# A nanobody against a Chloroflexota SRPBCC protein

The target is an SRPBCC family protein from a Chloroflexota bacterium. Its site is made mostly of β-strands and mixes hydrophobic side chains with acidic and basic ones. The binder is a 117-residue nanobody.

Target sequence: MRIHALRPLVVDIAAPQALVFEMASATTGTLPGSPPHSAELLERDGDDLIVRYRTPAFVTELVLVERVRLYPPDRIEYEVLDGPLDHVQEFLFFEAVDPHHTRVRYEGVVGSGRALVGTLIARWIAVPAYDRFMRRQLAALKVAAEARAIRTRRFRRPDAA

Starting nanobody: QVQLVESGGGLVQAGGSLRLSCAASGISIRFYALAWYRQDPGKQRALVARIYRSGFARYDDSVKGRFTISRDNAKNTVHLQMNSLKPEDTAVYYCNAFNMSTDPTYWGQGTQVTVSS

Backbone model:
């Protein structure tokens, strides 16, 4: 099996770490920008989840079953158990820069069990698709978390810088 | 035509072991998640163990550490190694295959496991 790194992403969010983590994990580890009906909890054992994701992408519907492990408030780990790709692991890391600012870092890998064709598909199709998708999802998380942080404060909203 | 055929059930003393096997025909199990269910009289079938295409396995709490599910894609078989058997493990055990993407479900006919004290 050949491993291809997903493009790392970093987003700075003007919200407390616990709030950002809660919003990222509240829908079974799916981010707030995900379509409705995109996630279904199949099993839960504390912070160890099995989740089915249905994504209306491409010609039909892509279905993934993932193990989602929650480590509040610091990270979420995702591992594909069943899906169209041979292997996918993803990580979200949450770091409190200060009490009102959180840095979210995304990393991951995809695997291919095929020789040349599978390697080209993973590198030239899957990796760019994950990058575009995750950029949108992290941007949506930022907007939602910052908006919620403003609503829960007694002060004016945080400065944009 | 899809068929799942269980074997390896029978009568065993408490503390003993059994190995259940399920042979599939009409499908290639490499495209399926596989499971063992049990059925008690008058109850719905309950999940005992599941193994995904990745090889990741999940177990009911009552059997963790005693039972092991495994798959052999080359032989088109799934197994349940049942160790440290208790009288409470007495049930009919069913093999199950399902495709998480298309959601078809196939069932075996079941095999009786009886654990005597």
């Amino acid at each position: 099996m050949r491993i291809h790194a997903l493009r790392p992403l970093v987003v700075d969010i003007a919200a407390p770490q616990a709030l950002v983590f809660e919003m990222a994990s509240a829908t079974t580890g799916t981010l707030p920008g995900s379509p409705p009906h995109s996630a279904e909890l199949l099993e839960r054992d504390g912070d160890d989840l099995i989740v089915r994701y249905r994504t209306p992408a491409f010609v039909t519907e892509l279905v993934l079953v993932e193990r989602v492990r929650l480590y509040p408030p610091d990270r979420i780990e995702y591992e594909v158990l069943d899906g169209p790709l041979d292997h996918v692991q993803e990580f979200l890391f949450f770091e409190a820069v200060d009490p009102h600012h959180t840095r979210v870092r995304y990393e991951g890998v995809v695997g291919s069990g095929r020789a040349l064709v599978g390697t080209l598909i993973a590198r030239w199709i899957a990796v760019p698709a994950y990058d575009r998708f995750m950029r949108r999802q992290l941007a949506a998380l930022k907007v939602a978390a910052e908006a919620r942080a403003i609503r829960t404060r007694r002060f004016r909203r945080p400065d944009a810088a | 035509q899809v068929q799942l055929v269980e074997s390896g059930g029978g009568l065993v003393q408490a503390g003993g072991s059994l190995r259940l096997s399920c042979a599939a025909s009409g499908i290639s199990i490499r495209f399926y998640a596989l499971a063992w269910y049990r059925q008690d009289p008058g109850k719905q079938r309950a999940l005992v163990a599941r193994i995904y295409r990745s090889g990741f396995a999940r177990y009911d709490d009552s059997v963790k550490g005693r039972f092991t599910i495994s798959r052999d894609n080359a032989k088109n078989t799934v197994h349940l190694q049942m160790n440290s058997l208790k009288p409470e493990d007495t049930a009919v055990y069913y093999c199950n295959a399902f495709n998480m993407s298309t959601d078809p479900t196939y069932w075996g006919q079941g095999t009786q496991v009886t654990v005597s004290s």

Numbering is sequential along each chain and follows no antibody scheme. All structures and changes in binding here come from computation, not measurement. Each design is built on, and compared with, the best so far, called the baseline.

At the outset, the nanobody leans on CDR2. Its R50, Y52 and R58 converge on target E43, R53 pairs with target D82, and Y52, S54 and F56 surround target L81. From CDR3, M100 rests on target V65 and D82.

## The CDR2 and CDR3 contacts

The first design combines R53K, R58S and S101P, and is predicted to bind worse. It yields no reliable pose, so only the old contacts can guide us. Serine cannot replace the salt bridge from R58 to target E43, and lysine may not reproduce the way R53 meets target D82. Proline also constrains CDR3, and any of these could be responsible.

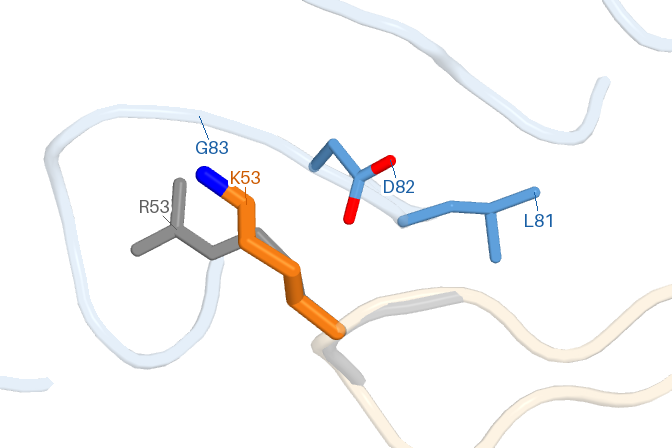
R53K near target L81, D82 and G83, with the old side chain gray, the new one orange and target residues blue. These views use one predicted model apiece and draw its polar contacts as dashes; the description keeps to bonds found in a majority of the models.

With F56D, M100Y and P104A, the modelled interface improves, giving a new baseline. Y100 keeps methionine's contact with target V65, trades D82 for L42, and adds a backbone hydrogen bond to target R52. That plausibly outweighs the drawbacks of D56, which gives up packing against target I50 and R67 and puts a negative charge near target E79. Neither proline nor alanine at 104 touches the target consistently.

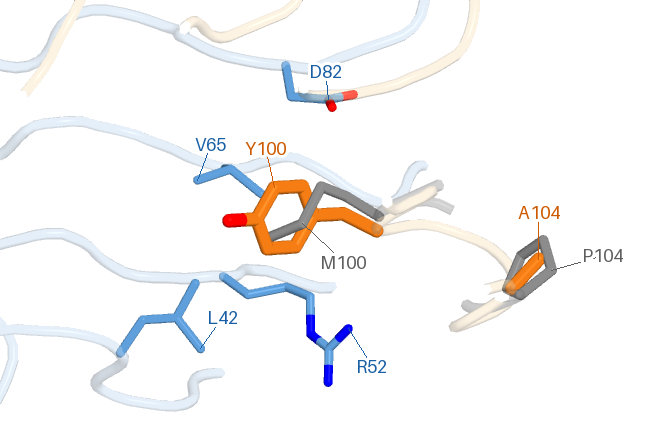
M100Y and P104A, shown with target L42, R52, V65 and D82.

## Around target L81

S54T with D56Y comes out ahead in the prediction, and both are carried forward. Tyrosine removes the like-charge pairing with target E79, lays a ring against target R67 and L81, and hydrogen-bonds to R67. Binder Y52 also gains a hydrogen bond to target E43. T54 loses the backbone-to-backbone hydrogen bond with target L81, so tyrosine is the likelier source of the gain.

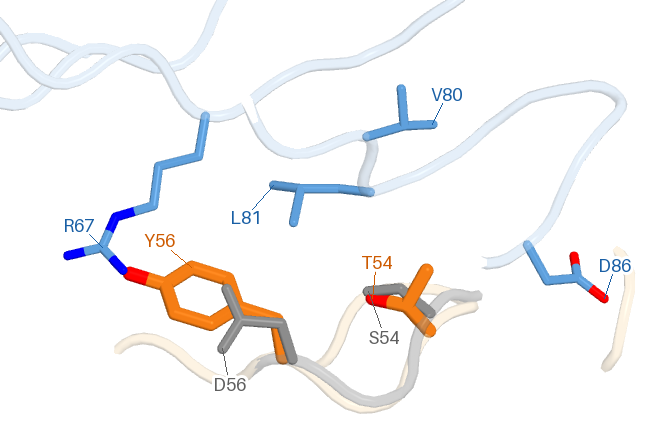
D56Y and S54T beside target R67, V80, L81 and D86.

The combination T54S, Y56N and F98I is predicted to be harmful. Serine recovers the backbone bond to target L81, but N56 abandons target R67 for a hydrogen bond to E79, and binder Y52 lets go of target E43. I98 loses a marginal contact with target R52. A small amide seems a poor exchange for the ring.

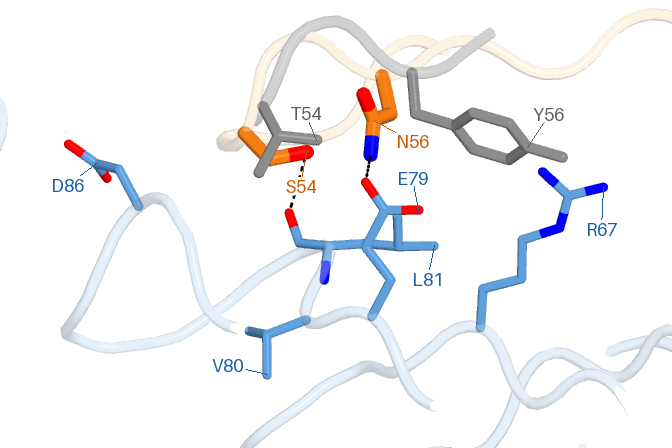
Y56N and T54S with target R67, E79, V80, L81 and D86.

Pairing T54S with S101K is predicted to bind better, and this becomes the baseline. The backbone bond from S54 to target L81 returns, this time with Y56 in place. Unbranched serine may let the main chains approach more easily than threonine does. K101 lies against target V63, as serine did, and its share of the gain cannot be separated.

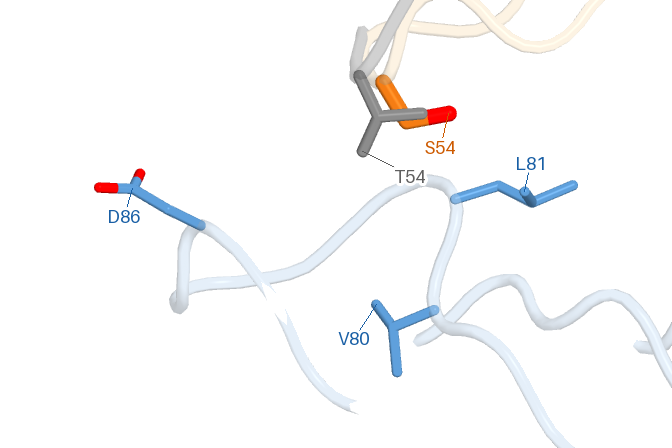
T54S next to target V80, L81 and D86.

## The hydrophobic patch and its borders

R50N with Y52V comes out far behind in the prediction, and no dependable pose emerges. In the baseline, R50 forms a salt bridge with target E43, while Y52 hydrogen-bonds to the same glutamate and covers target I50, V65 and L81. Asparagine lacks the charge, and valine lacks both the reach and the hydroxyl, so the pair probably removes a central anchor.

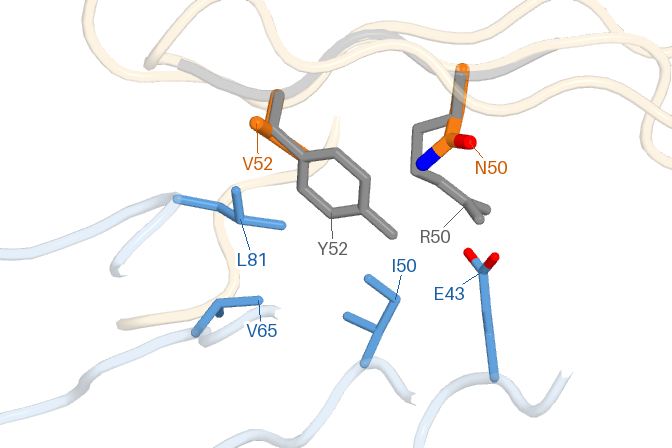
Y52V and R50N laid onto the earlier design's pose, with target E43, I50, V65 and L81.

The modelled interface deteriorates sharply with Y56L and Y100R. R100 looks well occupied: it forms a salt bridge with target D82, hydrogen-bonds to the backbone of target V63 and keeps its backbone bond to target R52. However, it no longer packs against target L42 or R52, and L56 retains only target L81. The new polar contacts apparently cannot make up for losing the rings.

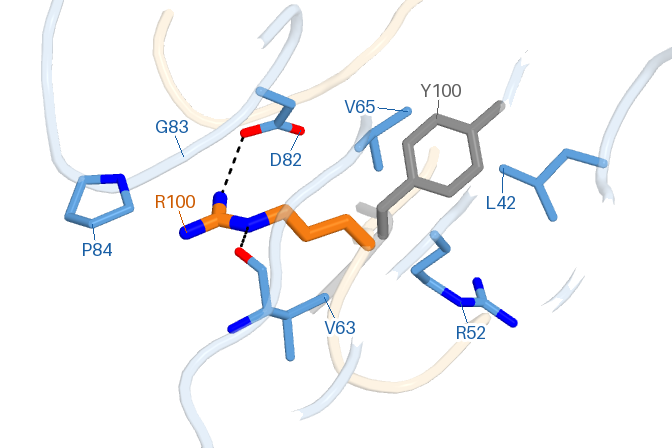
Y100R among target L42, R52, V63, V65, D82, G83 and P84.

A design carrying S54T, Y56W and F98W is predicted to bind much worse. The tryptophans find surface to cover, W56 on target I50, R67 and L81, and W98 on target L42. But the hydrogen bond to target R67 goes, as does the backbone bond at 54, and binder Y52 loses target E43 and I50. The extra bulk may be displacing a well-seated neighbour.

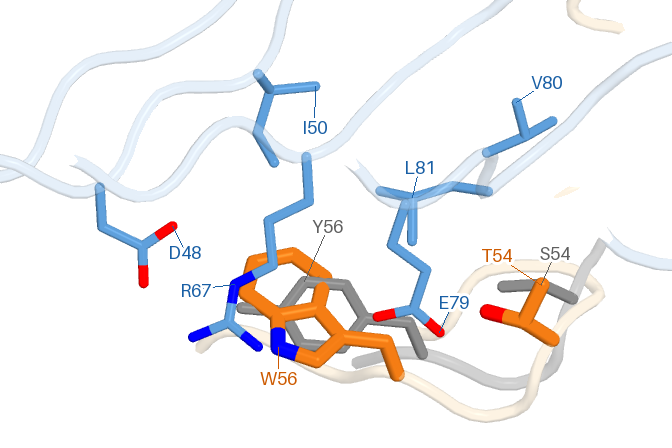
Y56W and S54T with target D48, I50, R67, E79, V80 and L81.

Y56N together with F98Y falls behind in the prediction. Y98 gains a hydrogen bond to target R52, but N56 again leaves target R67 for E79, and binder Y52 loses its hold on target E43, I50 and V65. Both asparagine designs disturb Y52, which suggests that Y56 helps position it.

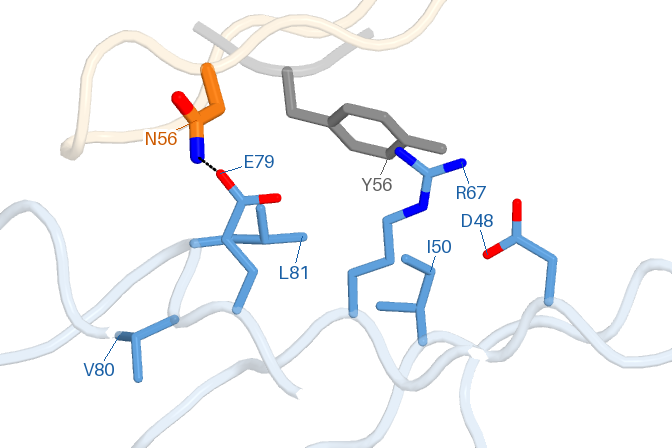
Y56N near target D48, I50, R67, E79, V80 and L81.

Combining S54K, Y56D and R58G is predicted to be very harmful, and the model cannot place the binder with confidence. Glycine deletes the arginine that bridges to target E43 and D48 and rests on I50. Aspartate at 56 was accommodated in an earlier baseline, so it is unlikely to explain the uncertain pose alone.

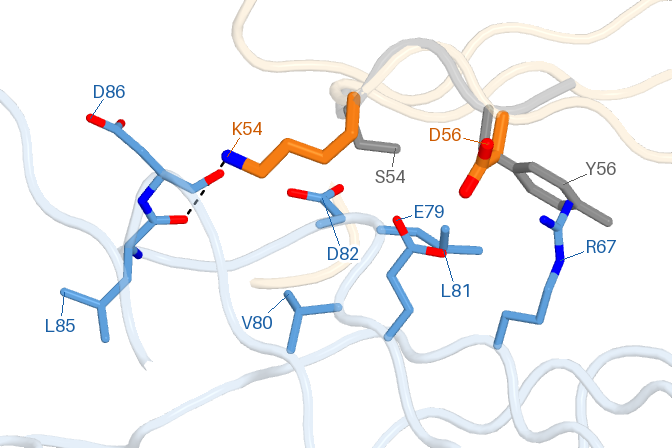
Y56D and S54K with target R67, E79, V80, L81, D82, L85 and D86.

With Y56L and F98L, the nanobody is predicted to bind worse. Here leucine packs against both target R67 and L81 but cannot hydrogen-bond to the arginine, while L98 makes no consistent contact. Binder R58 picks up a bond to the backbone of target D48, yet the balance hints that hydrophobic packing does only part of the job of Y56.

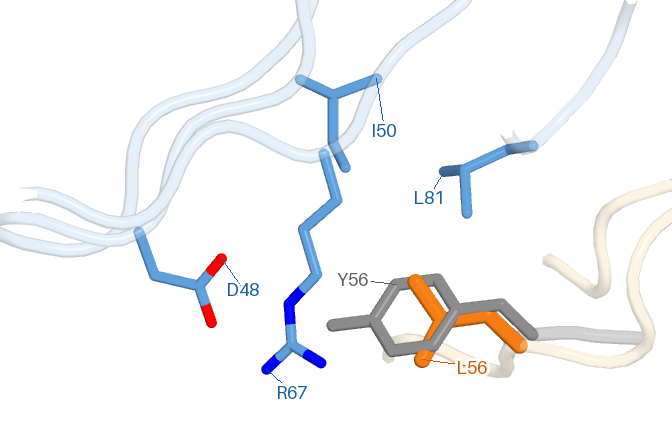
Y56L beside target D48, I50, R67 and L81.

Y52D, Y56G and Y100S together land far behind in the prediction, without a trustworthy pose. These substitutions strip away the rings covering target L42, I50, V65 and L81, and put an acid where tyrosine bonded to target E43. Their individual costs are unknown.

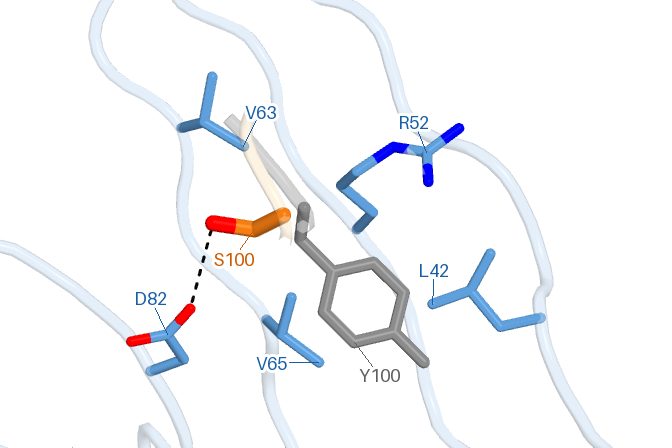
Y100S with target L42, R52, V63, V65 and D82.

## The charged residues and neighbouring rings

R50K with K101R is predicted to be harmless but no better, so the baseline stays. K50 preserves the salt bridge to target E43, and R101 still lies on target V63. Binder K64 loses its salt bridge to target D45 at no evident net cost. Either long, basic side chain appears to serve at 50 and 101.

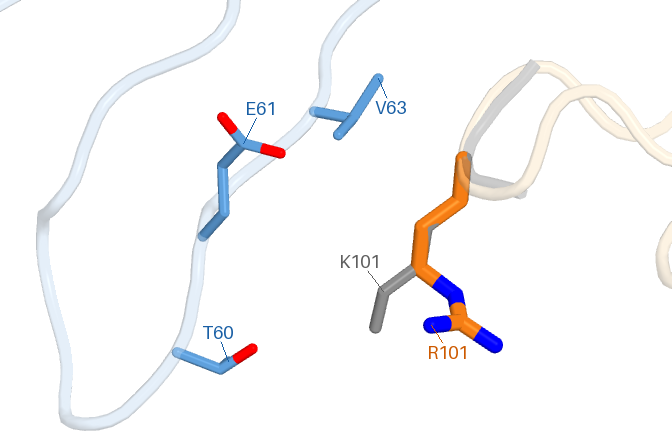
K101R near target T60, E61 and V63.

S54R, Y56Q and Y100F make the modelled interface deteriorate markedly. F100 keeps the contacts tyrosine made, which points suspicion toward CDR2. There R54 exchanges target L81 for a salt bridge with D86 and a bond to the G83 backbone, and Q56 turns from target R67 to E79. Binder Y52 meanwhile loses target E43, I50 and V65.

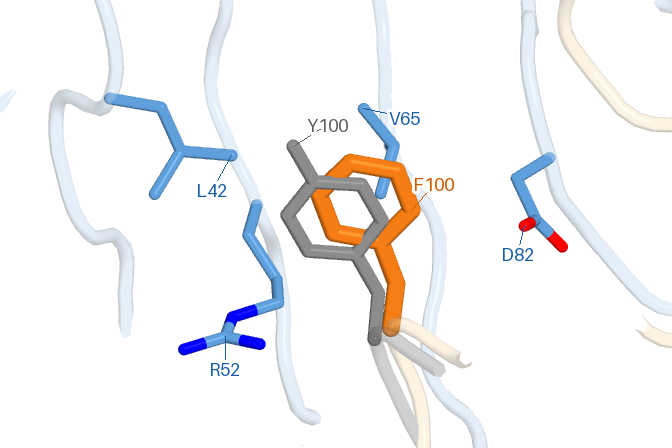
Y100F against target L42, R52, V65 and D82.

For Y52E with S54V, predicted binding is far worse. E52 keeps only target L81, and valine, branched like threonine, loses the backbone bond to that residue. Binder R50 also loses target E43, and Y56 its hydrogen bond to target R67. An acid introduced so near target E43 plausibly unsettles the whole cluster.

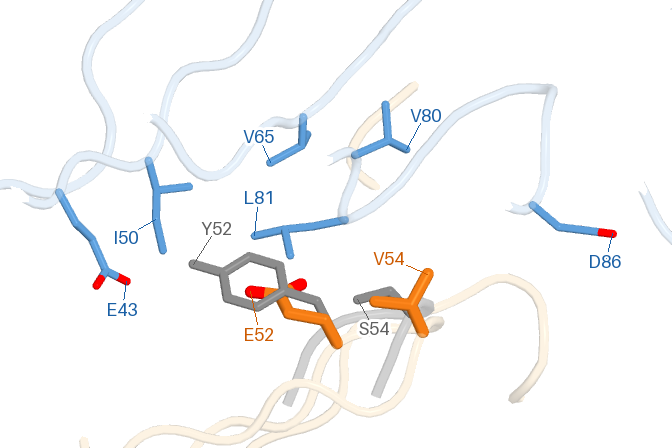
Y52E and S54V with target E43, I50, V65, V80, L81 and D86.

The pair R58H and K101Y is predicted to be harmful. Histidine still touches target I50 and hydrogen-bonds to E43, but the salt bridges to target E43 and D48 disappear. Y101 adds contact with target G83. The lost positive charge probably matters, even though R58 sits close to the like charge of target R67.

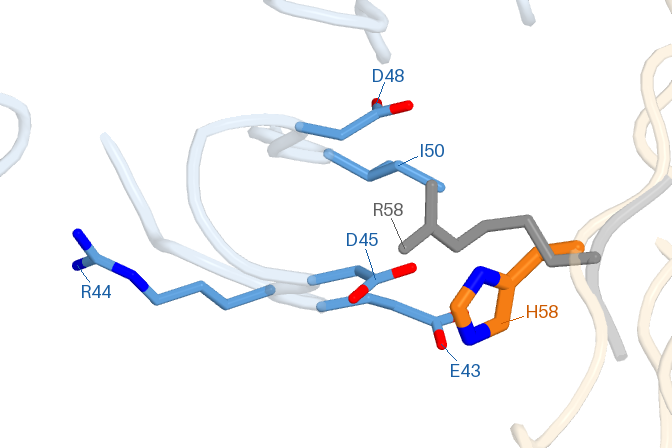
R58H beside target E43, R44, D45, D48 and I50.

R53H with R58F comes out a long way behind in the prediction. H53 still rests on target D82, and F58 lies across target E43, R44 and D45, but neither forms a salt bridge. These acidic borders seem to need opposite charge more than additional packing.

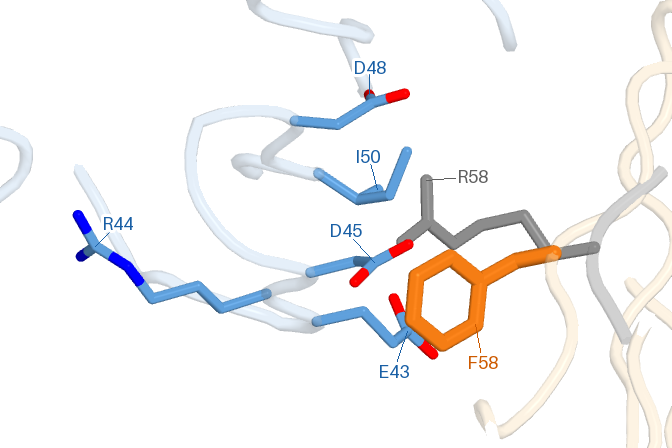
R58F with target E43, R44, D45, D48 and I50.

## The resulting interface

The best design overall is the baseline established by T54S and S101K. It differs from the start by F56Y, M100Y, S101K and P104A, with position 54 back at serine. It is predicted to bind far better than the starting nanobody, and its modelled pose is confident.

Final nanobody: QVQLVESGGGLVQAGGSLRLSCAASGISIRFYALAWYRQDPGKQRALVARIYRSGYARYDDSVKGRFTISRDNAKNTVHLQMNSLKPEDTAVYYCNAFNYKTDATYWGQGTQVTVSS

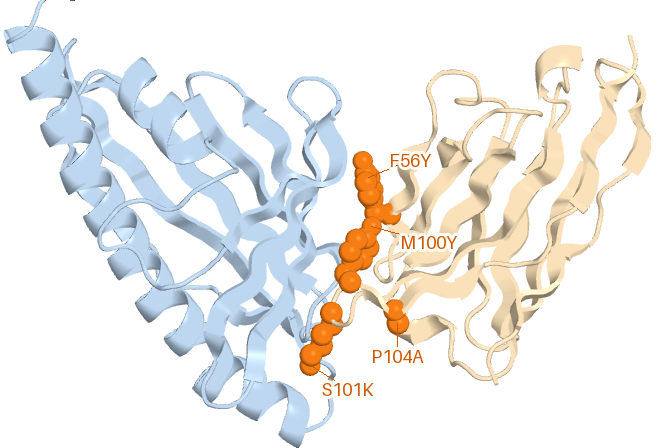
The whole final complex, with the target pale blue, the binder pale orange and side chains that differ from the start as orange spheres.

## What this target wants

Substitutions always came in groups, so these preferences are inferences. The predictions favor aromatic rings over the target's hydrophobic patch. Binder Y52 covers target I50, V65 and L81 while bonding to E43, and Y56 both packs against and hydrogen-bonds to target R67. Binder Y100 covers target L42, R52 and V65, where the ring may matter more than the hydroxyl. Serine at 54 suits the backbone pairing with target L81.

Around that core, the predictions favor complementary charge: arginine or lysine at binder 50 for target E43, R53 for target D82, and R58 for target E43 and D48. Binder D103 pairs with target R52 and R54, although it was never varied, and lysine or arginine fits at 101.

They disfavor acids at binder 52, replacements for Y56, branched or long side chains at 54, and loss of the positive charges in CDR2. New contacts at the edge bring no predicted gain here when they come at the expense of these central ones.